Engineer: The target is an antitoxin Xre/MbcA/ParS-like toxin-binding domain-containing protein from Magnetospirillum, possibly just one domain of it.

Target sequence: MFKTQEDMTRGIAAAFAILDRWRLSQAEINGVLGFPFGTQIAEWRRGELSSMPSDVVRRFGYVVAIYRVIQKLPTGIDWLRQPIPDLDNQSPLVRMASGDVEDLRIVRDRFERILKRQQA

Starting design, a 94-residue minibinder: KKLTPSEQIIYLRLKLLLKLLKEKAKKAGKPSKKTKFAMKAVKENLDLFKDSDLDGIDEKMLPESIKKKAKKQVDKIEEQAEKEAKKKAKKKKK

The two are predicted to dock like this:
Amino acid sequence: MFKTQEDMTRGIAAAFAILDRWRLSQAEINGVLGFPFGTQIAEWRRGELSSMPSDVVRRFGYVVAIYRVIQKLPTGIDWLRQPIPDLDNQSPLVRMASGDVEDLRIVRDRFERILKRQQA
Amino acid sequence: KKLTPSEQIIYLRLKLLLKLLKEKAKKAGKPSKKTKFAMKAVKENLDLFKDSDLDGIDEKMLPESIKKKAKKQVDKIEEQAEKEAKKKAKKKKK
Repeated sequence: MFKTQEDMTRGIAAAFAILDRWRLSQAEINGVLGFPFGTQIAEWRRGELSSMPSDVVRRFGYVVAIYRVIQKLPTGIDWLRQPIPDLDNQSPLVRMASGDVEDLRIVRDRFERILKRQQA
Repeated sequence: KKLTPSEQIIYLRLKLLLKLLKEKAKKAGKPSKKTKFAMKAVKENLDLFKDSDLDGIDEKMLPESIKKKAKKQVDKIEEQAEKEAKKKAKKKKK
């Protein structure tokens, strides 16, 4: 028997550590997470995850996935603030902090494409 | 204090979301509980910008892709706020 709550808590803590490592402002973090209350963010950082919206769970997953790809790219986190043609000349961070969870998926997919091109 | 490009877009999006939530509340005559909580969340996020230099920031700077999704984003914020309200109601019952 596995502990789904415990695994989720560890994944969310990792996602917050990533957001902090990216040196995002609080406004940028809130946009990535869909503009929650400050009290909700504090609860999630403490591992209090009951009744968490499924969109927020997906957001944390995308944050981790994006981090993993960026770590393999030259210059790493500098990519987040660089306008990219594949994102309509928006920076990944502008898209990620839009509040739309699908923009996080799109950013992940675009970074995976960029990585494949550089590894070819 | 100057805003980064991403912070400018966040600010504009929050302003648009608050406008849409206020319009929704007006149409209904008064805001529903989920609309009230969503407005509170958006206003709380807007407070992060209270000491920022907002000169030269214009709604036209907001990408059309984000504007087109705005009503869906309102619904998502209300959903999130409703879930938080239900959580608080359960705690009080217990």

How does it sit?

Analyst: The structures and all effects on binding are computed predictions, not measurements. The binder's first helix lies across the target's Glu28, Phe35 and Val94. Its second runs past the target's Ala27, Asn30 and Phe37, and its third reaches the target's Glu43, Ser51, Asp100 and Asp103. Each trial is compared with the template, the best design so far.

Engineer: Trial 1 changes binder Lys40 to Glu. The lysine rests against target Phe37. What happens?

Analyst: Predicted binding is about the same. Glutamate rests on the same ring, so the contact probably depends little on charge.

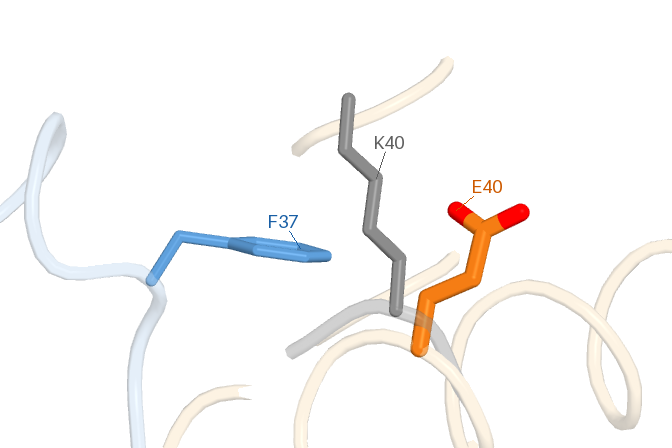
Binder Lys40 to Glu beside target Phe37, with the old side chain gray, the new one orange and target residues blue. The close-ups each come from a single predicted structure, whose polar contacts are dashed; some don't hold up in repeat predictions, and the text doesn't count them.

Engineer: What about binder Lys69 to Ile? The lysine forms salt bridges with target Asp100 and Asp103.

Analyst: The two come out level in the prediction. Isoleucine gives up both bridges and lies against target Gly99 and Asp100. The bridges may be worth little, or the new packing may offset them.

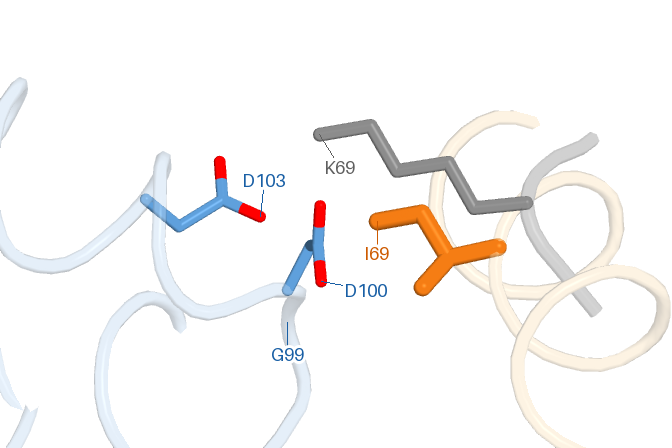
Binder Lys69 to Ile, with target Gly99, Asp100 and Asp103.

Engineer: The binder has its own Phe37, which only grazes the target's Phe37. How does Phe37 to Leu fare?

Analyst: There is no clear predicted change. Leucine is just as marginal a contact, so the binder's ring probably contributes little.

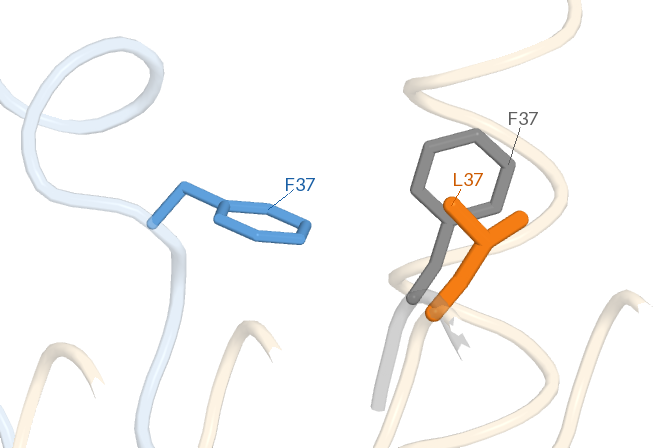
Binder Phe37 to Leu, near the target's Phe37.

Engineer: Trial 4 is binder Ile77 to Met, where the isoleucine brushes target Gly34 and Phe35.

Analyst: It is about as likely to bind, by the model. Methionine only skims target Phe35, so its flexible chain seems to find nothing more to grip.

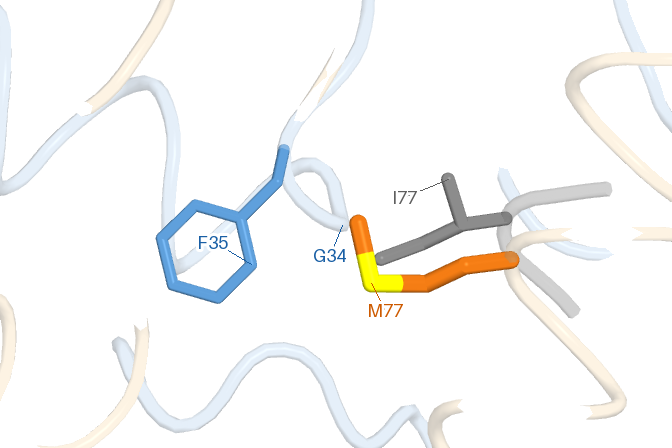
Binder Ile77 to Met, with target Gly34 and Phe35.

Engineer: Binder Leu48 sits against target Gln26 and Ala27. What does Leu48 to Ile do?

Analyst: The prediction hardly moves. Isoleucine covers the same two residues, suggesting that either branching pattern fits. The starting design is still the template.

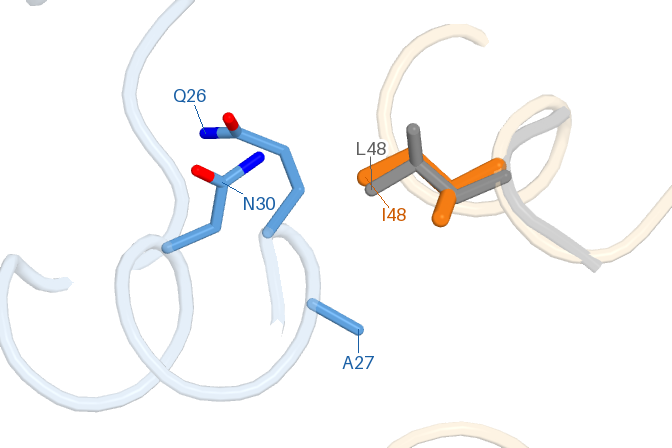
Binder Leu48 to Ile, with target Gln26, Ala27 and Asn30.

Engineer: Trial 6 takes binder Ser6 to Val. The serine hydrogen-bonds to target Glu28 and also contacts Leu93 and Val94.

Analyst: This is predicted to bind better, and it becomes the template. Valine loses the hydrogen bond but nestles against target Glu28 and Leu93, while binder Arg13 gains a hydrogen bond to the backbone of target Ala97. A nonpolar side chain may suit this partly greasy patch better than a small hydroxyl.

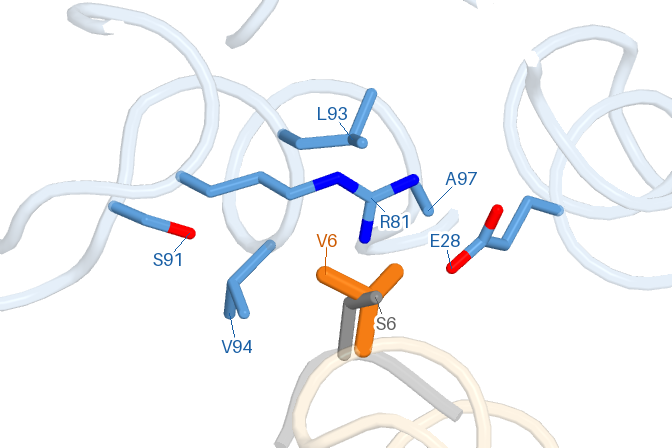
Binder Ser6 to Val, with target Glu28, Arg81, Leu93 and Val94.

Engineer: And binder Leu17 to Arg? The leucine leans on target Phe35.

Analyst: That is a poorer predicted binder, so leucine stays. Arginine still reaches the ring, but other contacts drop away, including binder Lys40 against target Phe37. A long, charged side chain beside this hydrophobic spot may unsettle the fit.

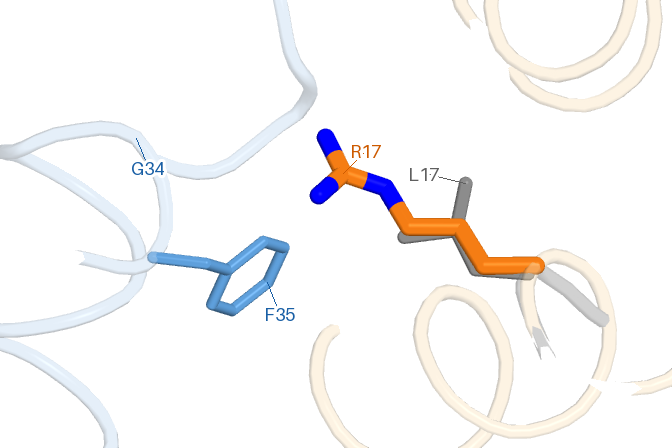
Binder Leu17 to Arg, with target Gly34 and Phe35.

Engineer: Trial 8 combines binder Glu7 to Leu with Lys69 to Glu. Glu7 hydrogen-bonds to target Ser25 and lies against Glu28 despite their shared charge. Lys69 touches target Asp100 and bridges to Asp103, with Arg95 nearby.

Analyst: The pair is predicted to bind far worse and is dropped. Leucine keeps the packing on target Glu28 but loses the Ser25 bond, and binder Thr4 loses its bond to Glu28. Binder Glu69 forfeits the salt bridge and puts a negative charge near target Asp100. Repulsion there is plausible, but this trial cannot separate the two mutations.

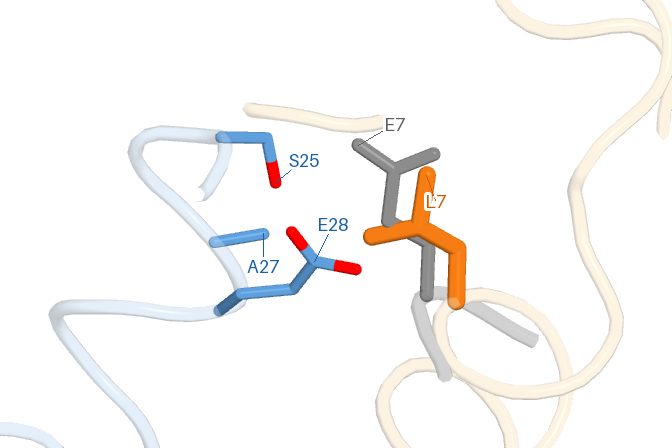
Binder Glu7 to Leu, with target Ser25, Ala27 and Glu28.

Engineer: What about binder Glu7 to Lys alone, starting from those same contacts with target Ser25 and Glu28?

Analyst: It comes out behind in the prediction, and the template stands. Opposite charges might be expected to attract, but lysine makes little contact with either residue and forms no salt bridge. Binder Thr4 again loses its bond to target Glu28. Close fit appears to matter more here than charge matching.

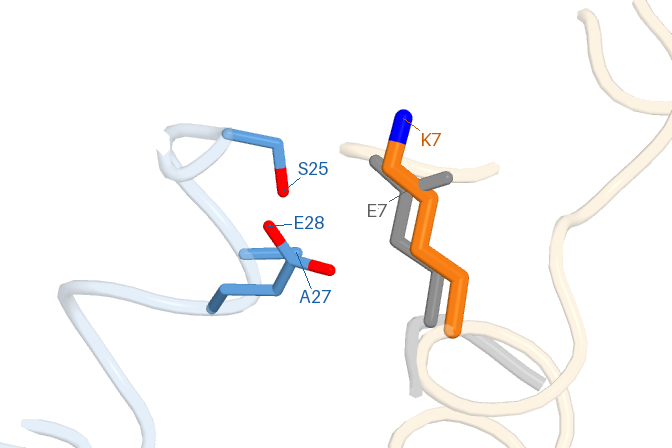
Binder Glu7 to Lys, with target Ser25, Ala27 and Glu28.

Engineer: Trial 10 makes binder Ala41 to Met and Lys87 to Arg. The alanine touches target Phe37, and the lysine touches target Ser51.

Analyst: Together they give a predicted gain, and both enter the template. Methionine spans target Pro36 and Phe37, while arginine keeps Ser51 and adds a salt bridge to target Glu43. Binder Lys91 also pairs with Glu43. Wider nonpolar coverage and added charge pairing could each help, so neither mutation gets sole credit.

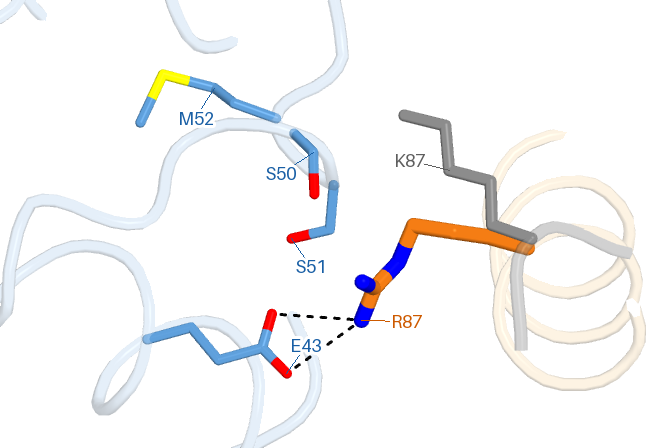
Binder Lys87 to Arg, with target Glu43, Ser50, Ser51 and Met52.

Engineer: In this template, binder Val6 contacts target Glu28, Leu93 and Val94. How does Val6 to Asp compare?

Analyst: It is a predicted tie, so valine stays. Aspartate sits close to the like charge of target Glu28, but it forms a salt bridge with Arg81 and a hydrogen bond with Ser91, and still touches Val94. Polar partners seem able to make up for lost nonpolar packing.

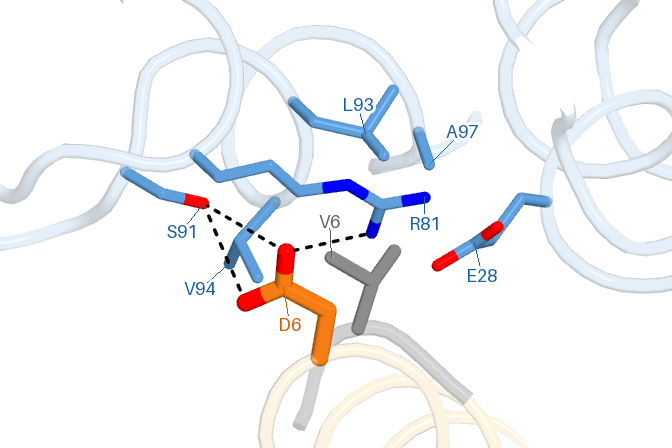
Binder Val6 to Asp, with target Glu28, Arg81, Ser91 and Val94.

Engineer: Trial 12 is binder Glu7 to Leu by itself. The glutamate still bonds to target Ser25 and lies against Glu28.

Analyst: Predicted binding is essentially unchanged. Leucine keeps the Glu28 packing, and the Ser25 bond appears dispensable. That points to Lys69 to Glu, or the combination, as the trouble in trial 8, although the template has changed since.

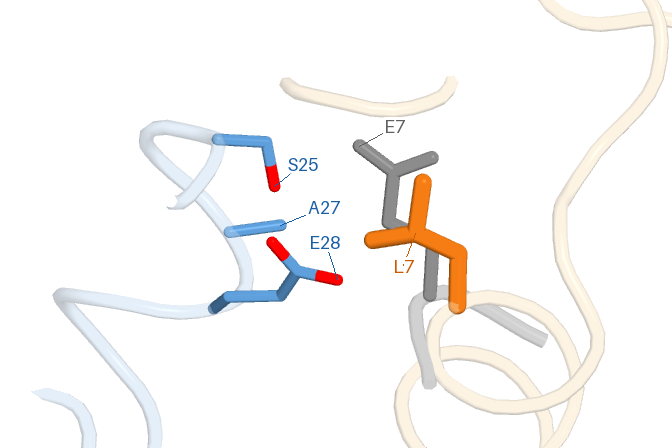
Binder Glu7 to Leu, with target Ser25, Ala27 and Glu28.

Engineer: Binder Lys40 now only grazes target Phe37. What does Lys40 to Asn do?

Analyst: The model finds it no more or less likely to bind. Asparagine makes equally faint contact, which fits a tolerant position at the rim.

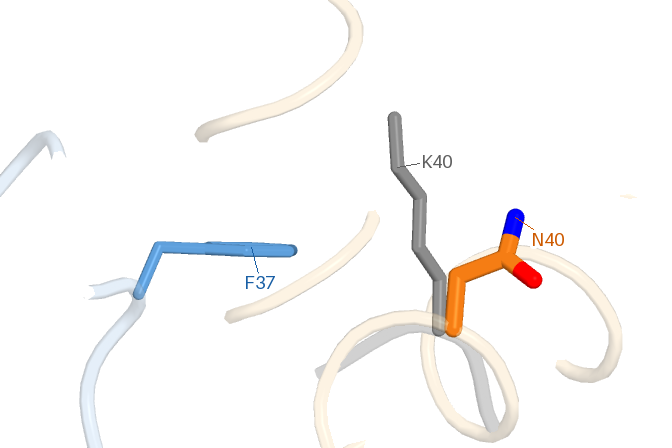
Binder Lys40 to Asn, beside target Phe37.

Engineer: And binder Phe49 to Leu, where the ring rests on target Ala27?

Analyst: Neither comes out ahead in the prediction. Leucine also covers Ala27, and binder Leu48 picks up target Asn30. A smaller hydrophobic side chain seems sufficient.

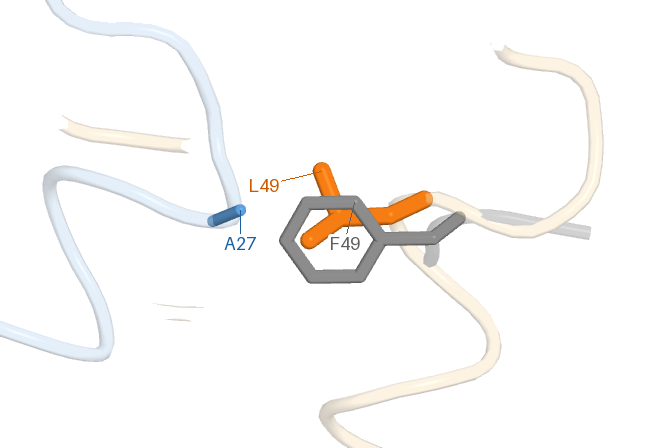
Binder Phe49 to Leu, beside target Ala27.

Engineer: Trial 15 pairs binder Glu7 to Asp with Lys76 to Val. Glu7 has its contacts with target Ser25 and Glu28, while Lys76 has no consistent partner.

Analyst: This is a predicted loss, and neither is kept. Aspartate retains the Ser25 bond and the like charge near target Glu28, but no longer packs against it. Valine finds no steady contact. The lost packing would fit the other results at binder position 7, though an effect of the valine cannot be excluded.

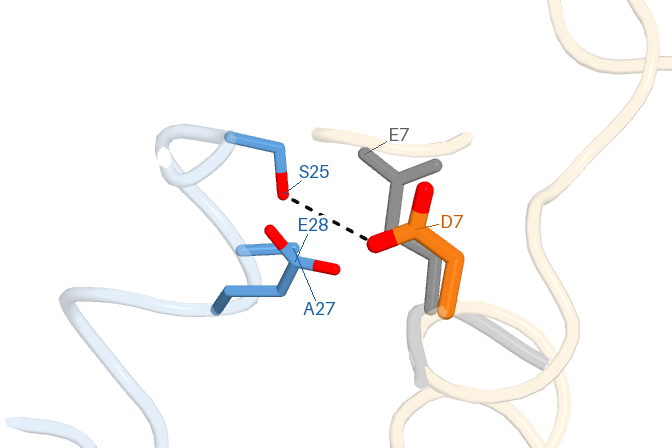
Binder Glu7 to Asp, with target Ser25, Ala27 and Glu28.

Engineer: What about binder Ile10 to His with Lys69 to Arg? Ile10 sits among target Glu28, Phe35 and Ala97. Lys69 bridges to target Asp103, near Arg95.

Analyst: The design is far less likely to bind, by the model, and the template holds. Histidine keeps target Glu28 and Ala97 and touches Gly31, but loses Phe35. Arginine keeps the bridge, hydrogen-bonds to target Ser98 and presses against the like-charged Arg95. A polar ring in a hydrophobic site could be costly, as could the crowded positive charges; the two are not separated.

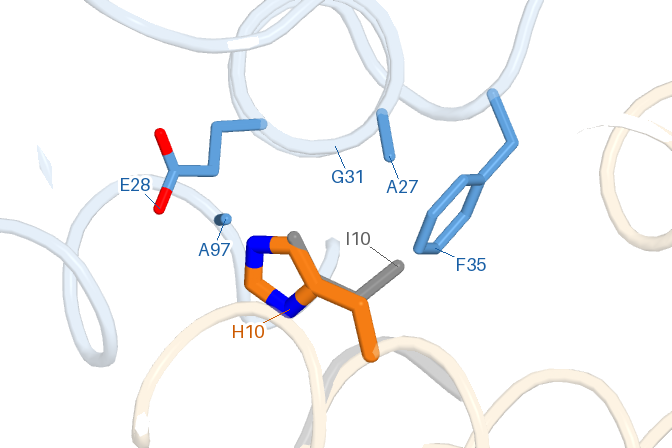
Binder Ile10 to His, with target Glu28, Gly31, Phe35 and Ala97.

Engineer: Trial 17 makes binder Lys40 to Arg and Lys76 to Met. Lys40 brushes target Phe37, and Lys76 has no lasting contact.

Analyst: The predicted result matches the template, which stays. Arginine only skims target Phe37, and methionine just reaches target Gly99. Both are probably too peripheral to matter much.

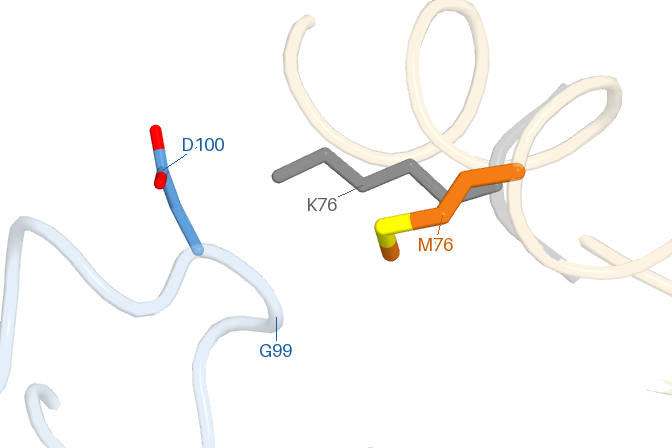
Binder Lys76 to Met, with target Gly99 and Asp100.

Engineer: Binder Arg13 lies against target Phe35 and Ser98 and hydrogen-bonds to the Ser98 backbone. How does Arg13 to Asn fare?

Analyst: It is a better predicted binder and becomes the template. Asparagine keeps the backbone bond while giving up the packing, and binder Ile66 now touches target Ser98. A shorter, neutral side chain may make that bond with less crowding, but the contacts do not fully explain the gain.

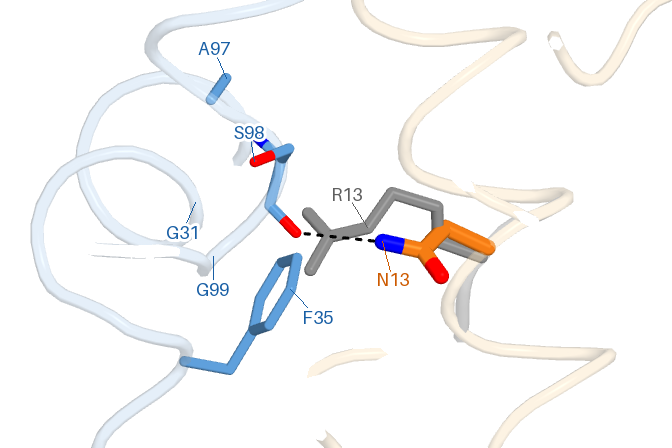
Binder Arg13 to Asn, with target Phe35, Ala97 and Ser98.

Engineer: Trial 19 combines binder Val6 to Glu and Glu44 to Asp. Val6 contacts target Glu28, Leu93 and Val94, and Glu44 rests on target Phe37.

Analyst: It draws level in the prediction, so neither is carried forward. Glutamate keeps all of valine's contacts and adds bonds to target Arg81 and Ser91, perhaps offset by the like charge of Glu28. Aspartate keeps target Phe37 and hydrogen-bonds to the Gly38 backbone.

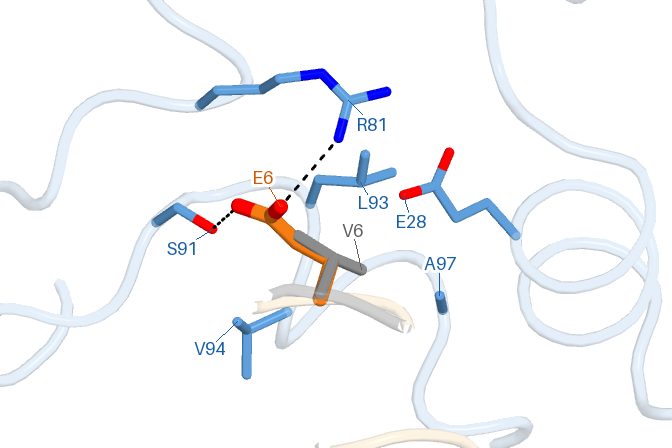
Binder Val6 to Glu, with target Glu28, Arg81, Ser91, Leu93 and Val94.

Engineer: Which design is best overall?

Analyst: The one from trial 18, carrying Ser6 to Val, Arg13 to Asn, Ala41 to Met and Lys87 to Arg. It is predicted to bind far better than the start, and the model is confident in its interface.

Final sequence: KKLTPVEQIIYLNLKLLLKLLKEKAKKAGKPSKKTKFAMKMVKENLDLFKDSDLDGIDEKMLPESIKKKAKKQVDKIEEQAEKEAKRKAKKKKK

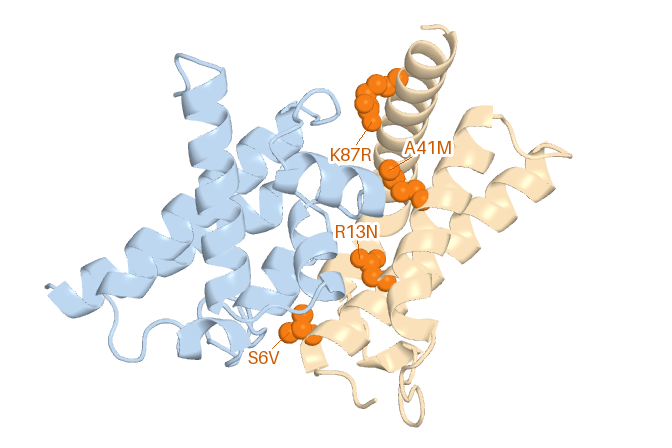
The whole final complex, with the target pale blue, the binder pale orange and side chains that differ from the start as orange spheres.

Engineer: So what does this target want from a binder?

Analyst: The predictions favor nonpolar cover for target Phe35, Pro36 and Phe37, supplied by binder Ile10, Leu14 and Met41, with leucine preferred to arginine at nearby position 17. Binder position 6 does better with valine than serine, and an acid reaching target Arg81 and Ser91 does about as well as valine. Position 7 seems to need a side chain that packs against target Glu28, such as glutamate or leucine.

Among the polar contacts, the predictions favor binder Asn13 bonded to the backbone of target Ser98, and Arg87 paired with target Glu43, though that gain is shared with Met41. Binder Asn45 also bonds to target Asn30 and the backbone of Phe35 and Pro36, but is never varied. Binder positions 37, 40, 48, 49 and 77 tolerate the substitutions tried.

The predictions disfavor lysine at binder position 7 and arginine at 17. Aspartate at 7, histidine at 10, and glutamate or arginine at 69 also call for caution, though each appears only within a pair of mutations predicted to bind worse.